The starting design was a 67-residue minibinder that laid two helices against carbon monoxide dehydrogenase subunit G from Chloroflexota, shown here as what may be a single domain. All structures and binding outcomes below were computed, and none was measured.

Target sequence: MISAACRPELPTLWPATPTPSAASGWTSLHPCYNPPTMELSGDYHFPKPPQAVWDALMNPDVLAGCIPGCRSIEPDGPDRYRAAVNIRVGPVSGQYTATVSLSDLNPPHSYKMAIEGSGNLGFASGVSTITLTPTDDGGATTVHVDADSQVGGAVARVGQRMMGSVAKGMLDRFFGCLAESV

Starting binder sequence: PPPDYRDWSPEELERRLREIQREASREQREFLRENGSSPEALRALGRFLLPYHDILAEILAAMEADQ

The binder's first helix ran past the target's Val92, Ser93 and Asn120. Its connecting loop met the target's Thr99, and its second helix crossed the target's Glu116 to Gly122 segment before reaching a target helix bearing Ala154, Arg157 and Val158.

## Mutant 1

The binder received histidine in place of Ser25, aspartate in place of Ser37, tryptophan in place of Phe48 and phenylalanine in place of His53. Ser25 had hydrogen-bonded to the target's Asn120, Ser37 through its backbone to the target's Thr99, and His53 to the target backbone at Gly119 and Gly122. Phe48 had no steady contact.

For this mutant, the predicted strength of binding shrank, and it was dropped. No reliable pose emerged. Phenylalanine cannot make histidine's hydrogen bonds, but any of the edits could have contributed.

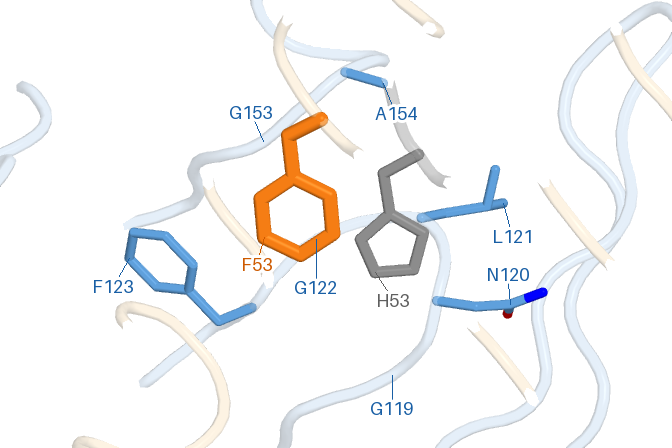
Phenylalanine in place of His53 near the target's Gly119 and Gly122, with the old side chain gray, the new one orange and target residues blue. Each close-up shows one of several predicted models, with close polar atoms joined by dashes; some don't hold up in repeat predictions, and the text doesn't count them.

## Mutant 2

The edit was glycine in place of Ala61, which had grazed the target's Arg157.

Engineered into the starting design, it preserved predicted binding and was not kept. Glycine made no steady contact, suggesting that the lost methyl group had contributed little.

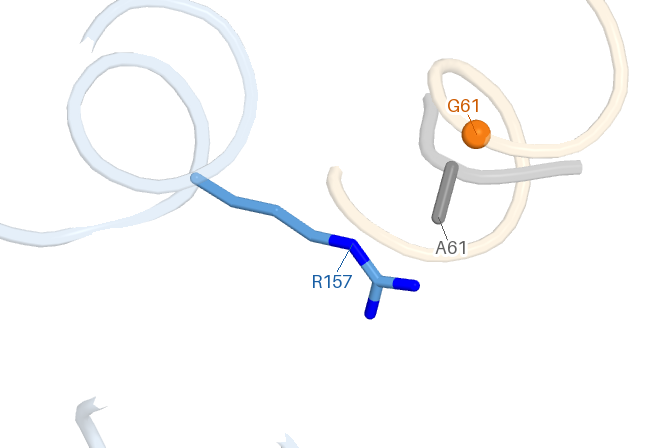
Glycine in place of Ala61, beside the target's Arg157.

## Mutant 3

This mutant had leucine in place of Arg47 and lysine in place of Leu56. Arg47 had brushed the target's Trp26 and Thr27, and Leu56 the target's Asn120, Leu121 and Ala154.

With these edits applied, predicted binding went down sharply, and both were discarded. The binder's placement was uncertain. A charge near nonpolar target residues may have been costly, though such faint original contacts explain little.

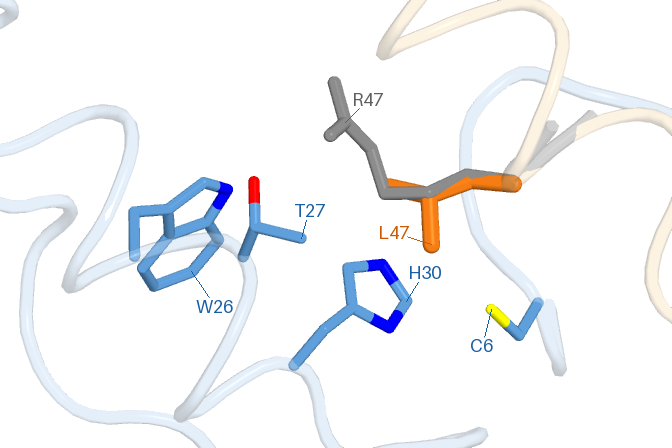
Leucine in place of Arg47, overlaid on the earlier pose near the target's Trp26, Thr27 and His30.

## Mutant 4

Histidine went in place of Asn35, Ser38 and Leu42, and tyrosine in place of His53. Asn35 had no steady contact, Ser38 had grazed the target's Thr99, and Leu42 had rested on the target's Thr97 to Thr99 and Glu116. His53 had lain against the target's Leu121, Gly122 and Gly153.

The predicted strength of binding grew, making this the best design so far. In a shifted pose, His42 hydrogen-bonded to the target's Ser118, while Tyr53 kept the backbone hydrogen bonds and also reached the target's Phe123. His35 and His38 touched little or nothing. Rings that both pack and hydrogen-bond plausibly outweighed a few contacts lost elsewhere, although no edit was isolated.

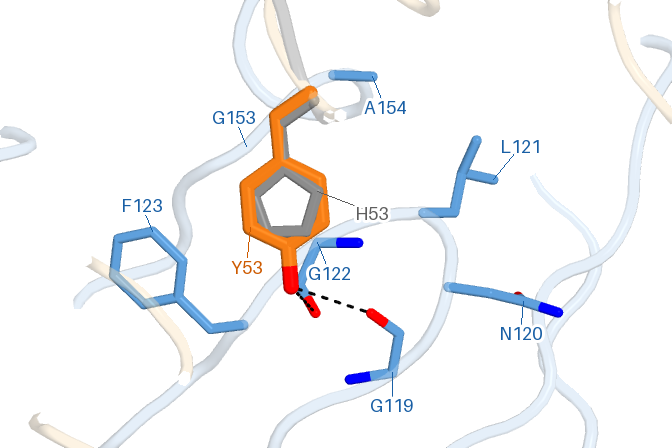
Tyrosine in place of His53 by the target's Gly119, Gly122 and Phe123, with the old binder overlaid on the new pose.

## Mutant 5

The edits were threonine in place of Gln28 and valine in place of Glu58. Gln28 had hydrogen-bonded to the side chain and backbone of the target's Ser118, while Glu58 had no steady partner.

Engineered into the best design so far, the pair greatly loosened predicted binding and was set aside. No dependable pose was found. Threonine may have been too short to reach the serine, and both new residues branch close to the backbone, which tends to disfavor helices.

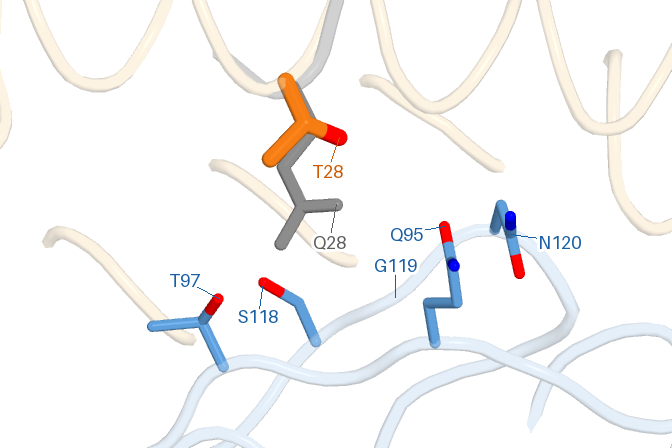
Threonine in place of Gln28, overlaid on the earlier pose near the target's Thr97 and Ser118.

## Mutant 6

The binder received aspartate in place of Ser37 and arginine in place of Tyr52. The backbone of Ser37 had bonded to the target's Thr99, and Tyr52 had leaned on the target's Trp14.

With this pair applied, predicted binding went up, and the mutant became the best design so far. The pose moved, Asp37 formed a salt bridge with the target's Arg82, and the binder's Gln28 gained a hydrogen bond to the target's Thr97. Arg52 found no steady partner. The charge pair was a likely contributor, although the same aspartate had not rescued mutant 1.

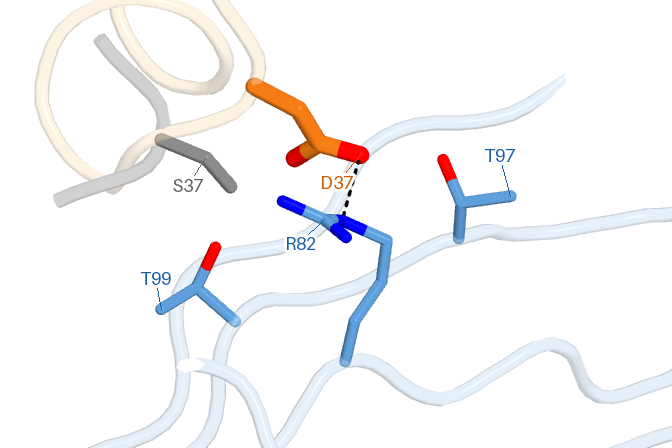
Aspartate in place of Ser37, with the target's Arg82, Thr97 and Thr99.

## Mutant 7

This mutant had isoleucine in place of Ala24 and histidine in place of Tyr53. Ala24 had sat against the target's Asn120, and Tyr53 along the target's Gly119 to Phe123.

Its predicted strength of binding shrank severely, and neither edit was kept. Its pose could not be trusted. Histidine had been accommodated in the starting design, so crowding by isoleucine was a possible cause, alongside the loss of tyrosine's reach.

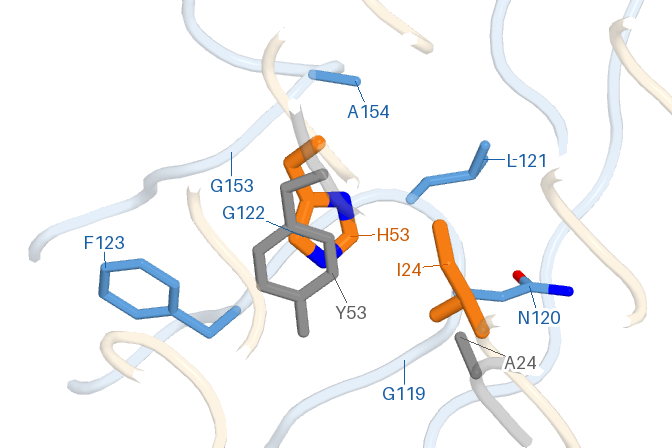
Histidine in place of Tyr53 and isoleucine in place of Ala24, near the target's Asn120, Gly122 and Phe123.

## Mutant 8

The edits were leucine in place of His42 and tyrosine in place of Gly46. His42 had packed on the target's Thr97, Glu116 and Gly117 and hydrogen-bonded to its Ser118. Gly46 had skimmed the target's Phe123.

Engineered into the best design so far, they loosened predicted binding and were dropped. Tyr46 lay against the target's Trp26, Gly122 and Phe123, but Leu42 could hydrogen-bond only through its backbone. The pose shifted, and the binder's Gln21 lost its hold on the target's Asn120. The added packing apparently did not repay the disturbed polar contacts.

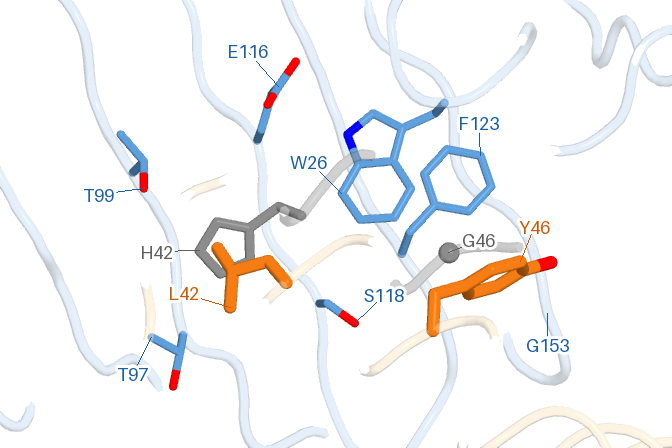
Leucine in place of His42 and tyrosine in place of Gly46, near the target's Trp26, Ser118 and Phe123.

## Mutant 9

Isoleucine went in place of Phe48 and tryptophan in place of Leu60. Phe48 had by now come to rest on the target's Trp14, and Leu60 on the target's Val92 and Ala154.

With these edits applied, predicted binding went up, giving a new best design so far. The pose adjusted, and Trp60 settled among the target's Val89, Pro91, Val92, Leu121, Ala154, Val155, Val158 and Gly159. Ile48 had no steady contact. The broad indole ring probably filled a hydrophobic pocket that leucine had only edged, though the edits were not tested apart.

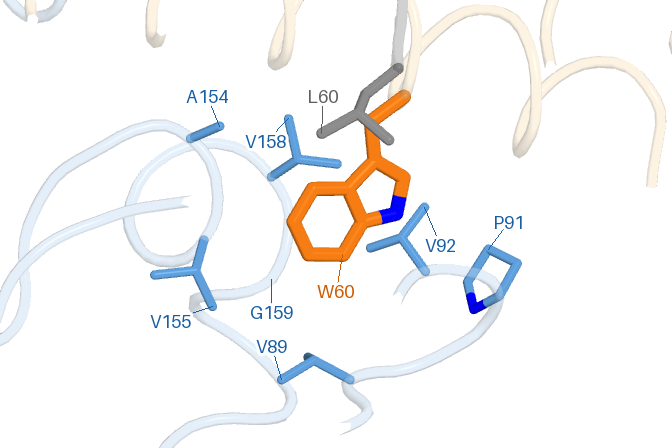
Tryptophan in place of Leu60, among the target's Val89, Pro91, Val92, Val155 and Val158.

## Mutant 10

The binder received methionine in place of Gln28, tyrosine in place of Gly46, phenylalanine in place of Leu50 and isoleucine in place of Trp60. On the target, Gln28 had bonded to Thr97 and Ser118, Gly46 had grazed Phe123, Leu50 had touched Tyr33, and Trp60 had occupied the pocket.

The predicted strength of binding shrank greatly, and the mutant was abandoned. In an altered pose, Ile60 touched only the target's Val92, and Met28 packed without hydrogen bonding. Tyr46 reached the target's Tyr33 and Phe123, while Phe50 moved to the target's Pro8. The emptied pocket and lost hydrogen bonds were both plausible causes.

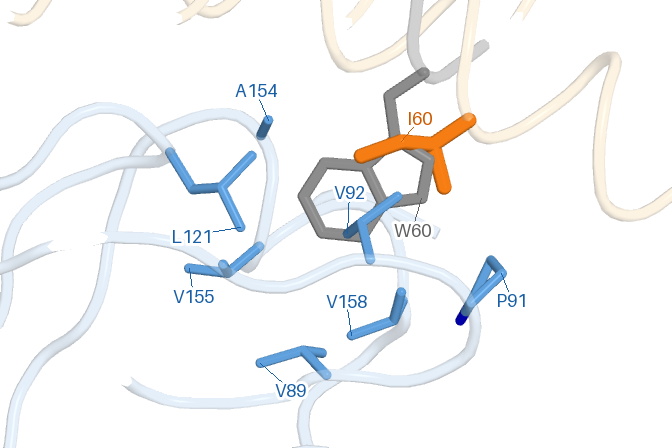
Isoleucine in place of Trp60, with the target's Val92, Leu121, Ala154 and Val158.

## Mutant 11

The edit was asparagine in place of Arg43, which had formed a salt bridge with the target's Glu116.

Engineered into the best design so far, it loosened predicted binding, so arginine stayed. Asn43 scarcely reached the glutamate. The binder's His42 also lost its bond to the target's Ser118 backbone, and its Leu50 left the target's Tyr33. Arginine's length and positive charge likely steadied this whole stretch of helix.

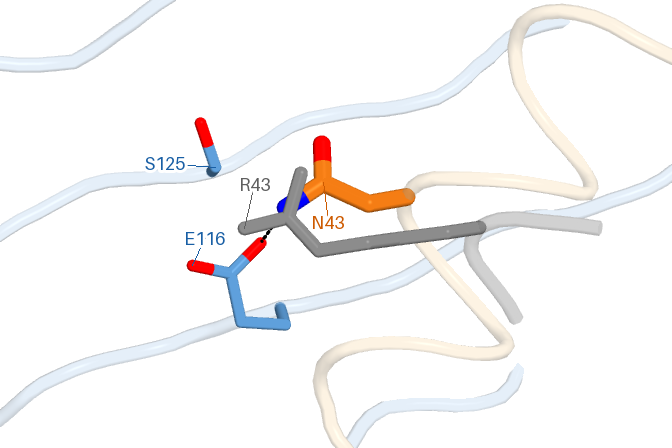
Asparagine in place of Arg43, near the target's Glu116 and Ser125.

## Mutant 12

The edit was glycine in place of Ala57, which had pressed against the target's Ala154 and Arg157.

With glycine applied, predicted binding went up, and this became the best design so far. Gly57 touched the target only lightly, but the binder's Trp60 traded the target's Gly159 for Met162, and its Gln21 gained a bond to the target's Asn120 backbone. Although glycine usually destabilizes a helix, removing the methyl group may have let the binder seat more closely.

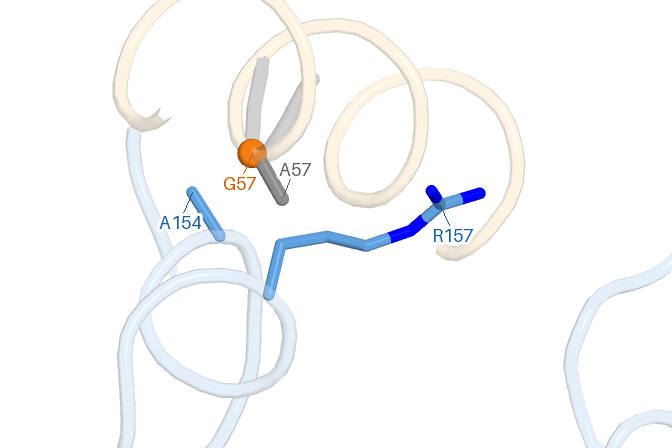
Glycine in place of Ala57 by the target's Ala154 and Arg157, with the old binder overlaid on the new pose.

## Mutant 13

This mutant had proline in place of Arg47 and serine in place of Gly57. Arg47 had lain on the target's Tyr33, and Gly57 had skimmed the target's Ala154, Arg157 and Val158.

Its predicted strength of binding shrank, and it was not retained. Pro47 contacted the target's Trp26, His30 and Tyr33, and Ser57 its Ala154, but the binder's Gln21 lost the newly gained bond and Trp60 left the target's Pro91. Proline may have strained the helix, or serine may have obstructed a close approach.

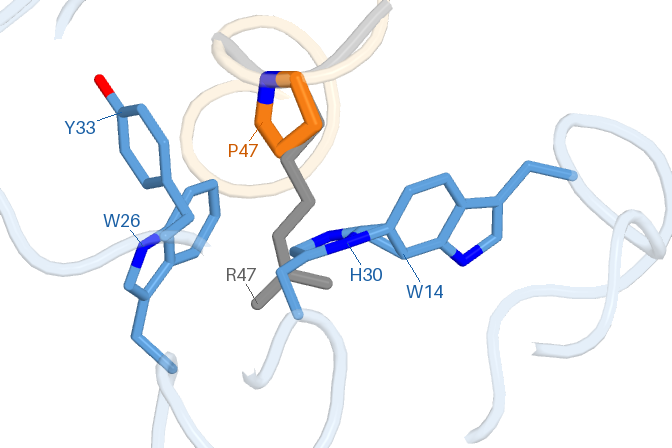
Proline in place of Arg47 near the target's Trp26, His30 and Tyr33, with the old binder overlaid on the new pose.

## Mutant 14

The edit was methionine in place of Gly57, which faced the target helix at Ala154 and Arg157.

Engineered into the best design so far, it drastically loosened predicted binding and was discarded. No credible pose remained. Together with the alanine and serine results, this suggested that there was little room for a side chain here.

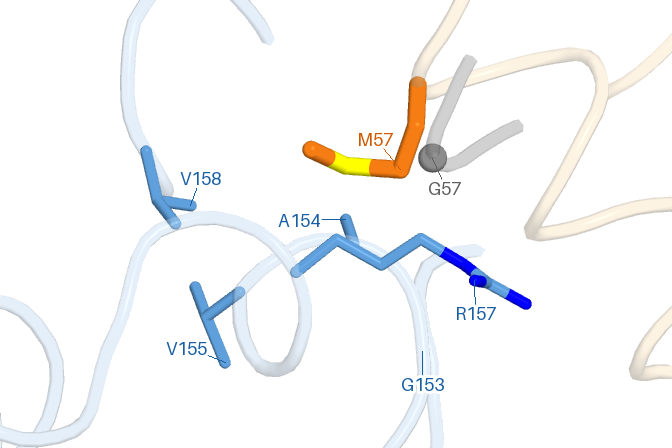
Methionine in place of Gly57, beside the target's Ala154, Arg157 and Val158.

## Mutant 15

The edits were glutamate in place of Gln21, leucine in place of Arg43, isoleucine in place of Leu50 and alanine in place of Asp54. On the target, Gln21 had hydrogen-bonded to Ser93 and Asn120, and Leu50 had packed on His30 and Tyr33. Arg43 and Asp54 had formed salt bridges with the target's Glu116 and Arg157, respectively.

With these applied, predicted binding went down steeply, and none was kept. The binder could not be placed reliably. Removing both salt bridges and glutamine's hydrogen-bond donor probably contributed, in unknown shares.

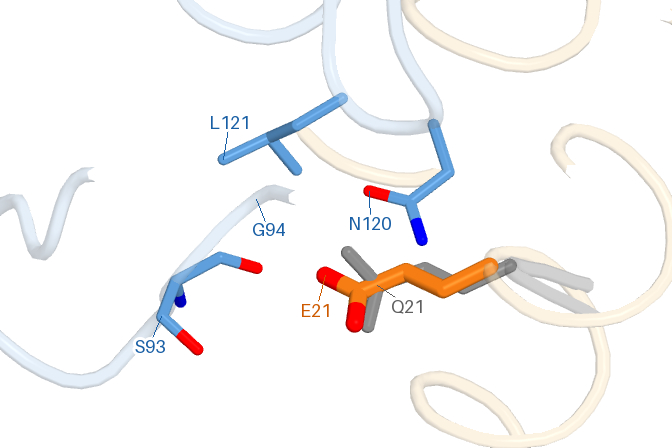
Glutamate in place of Gln21, overlaid on the earlier pose near the target's Ser93 and Asn120.

## Mutant 16

The binder received tryptophan in place of Ile20 and leucine in place of Asp37. Ile20 had no steady contact, while Asp37 had paired with the target's Arg82.

The predicted strength of binding shrank markedly, and the mutant was dropped. Its pose was unresolved. Leucine could not sustain the salt bridge, though the bulky tryptophan may also have interfered.

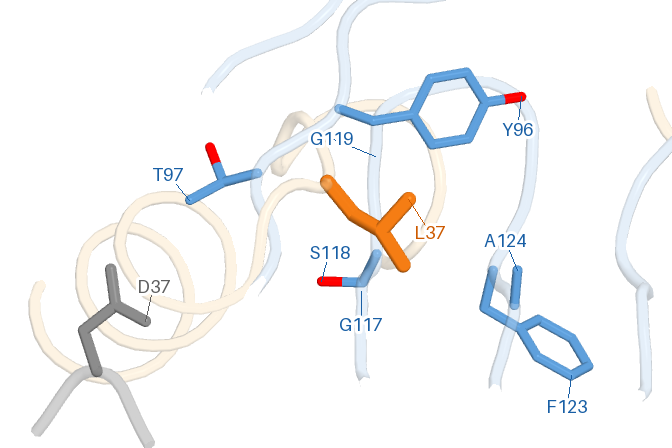
Leucine in place of Asp37, overlaid on the earlier pose with the target's Tyr96, Thr97 and Ser118.

## The final design

The best design overall was mutant 12, which also carried the edits of mutants 4, 6 and 9. It was predicted to bind far better than the start, with a confidently modelled interface.

Final binder sequence: PPPDYRDWSPEELERRLREIQREASREQREFLREHGDHPEAHRALGRILLPRYDILGEIWAAMEADQ

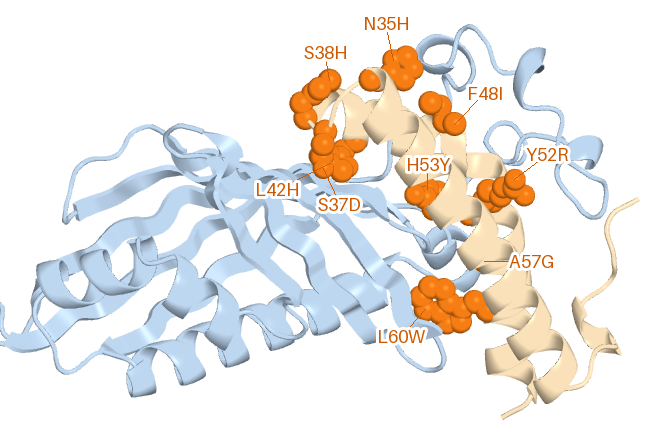
The final complex, with the target pale blue, the binder pale orange and side chains that differ from the start as orange spheres.

## What the target wants

The predictions favored a large aromatic side chain, tryptophan, at binder position 60, filling the target pocket lined by Val89, Val92, Leu121 and Val158. Nearby, they favored glycine at binder position 57, against the target helix.

Along the target's Ser118 to Phe123 segment, they favored binder side chains able to hydrogen-bond: Gln21, Ser25, Gln28, His42 and Tyr53. Complementary charges completed the interface, with the binder's Arg43 meeting the target's Glu116, its Asp37 the target's Arg82, and its Asp54 and Glu58 the target's Arg157. Of these charges, only Arg43 was tested alone.

The clearest things to avoid were bulk at binder position 57 and loss of the arginine at 43. Less certainly, because the edits came in groups, the predictions disfavored a smaller residue at 60, added bulk at 24 or 46, and nonpolar replacements for the binder's hydrogen-bonding or salt-bridging side chains.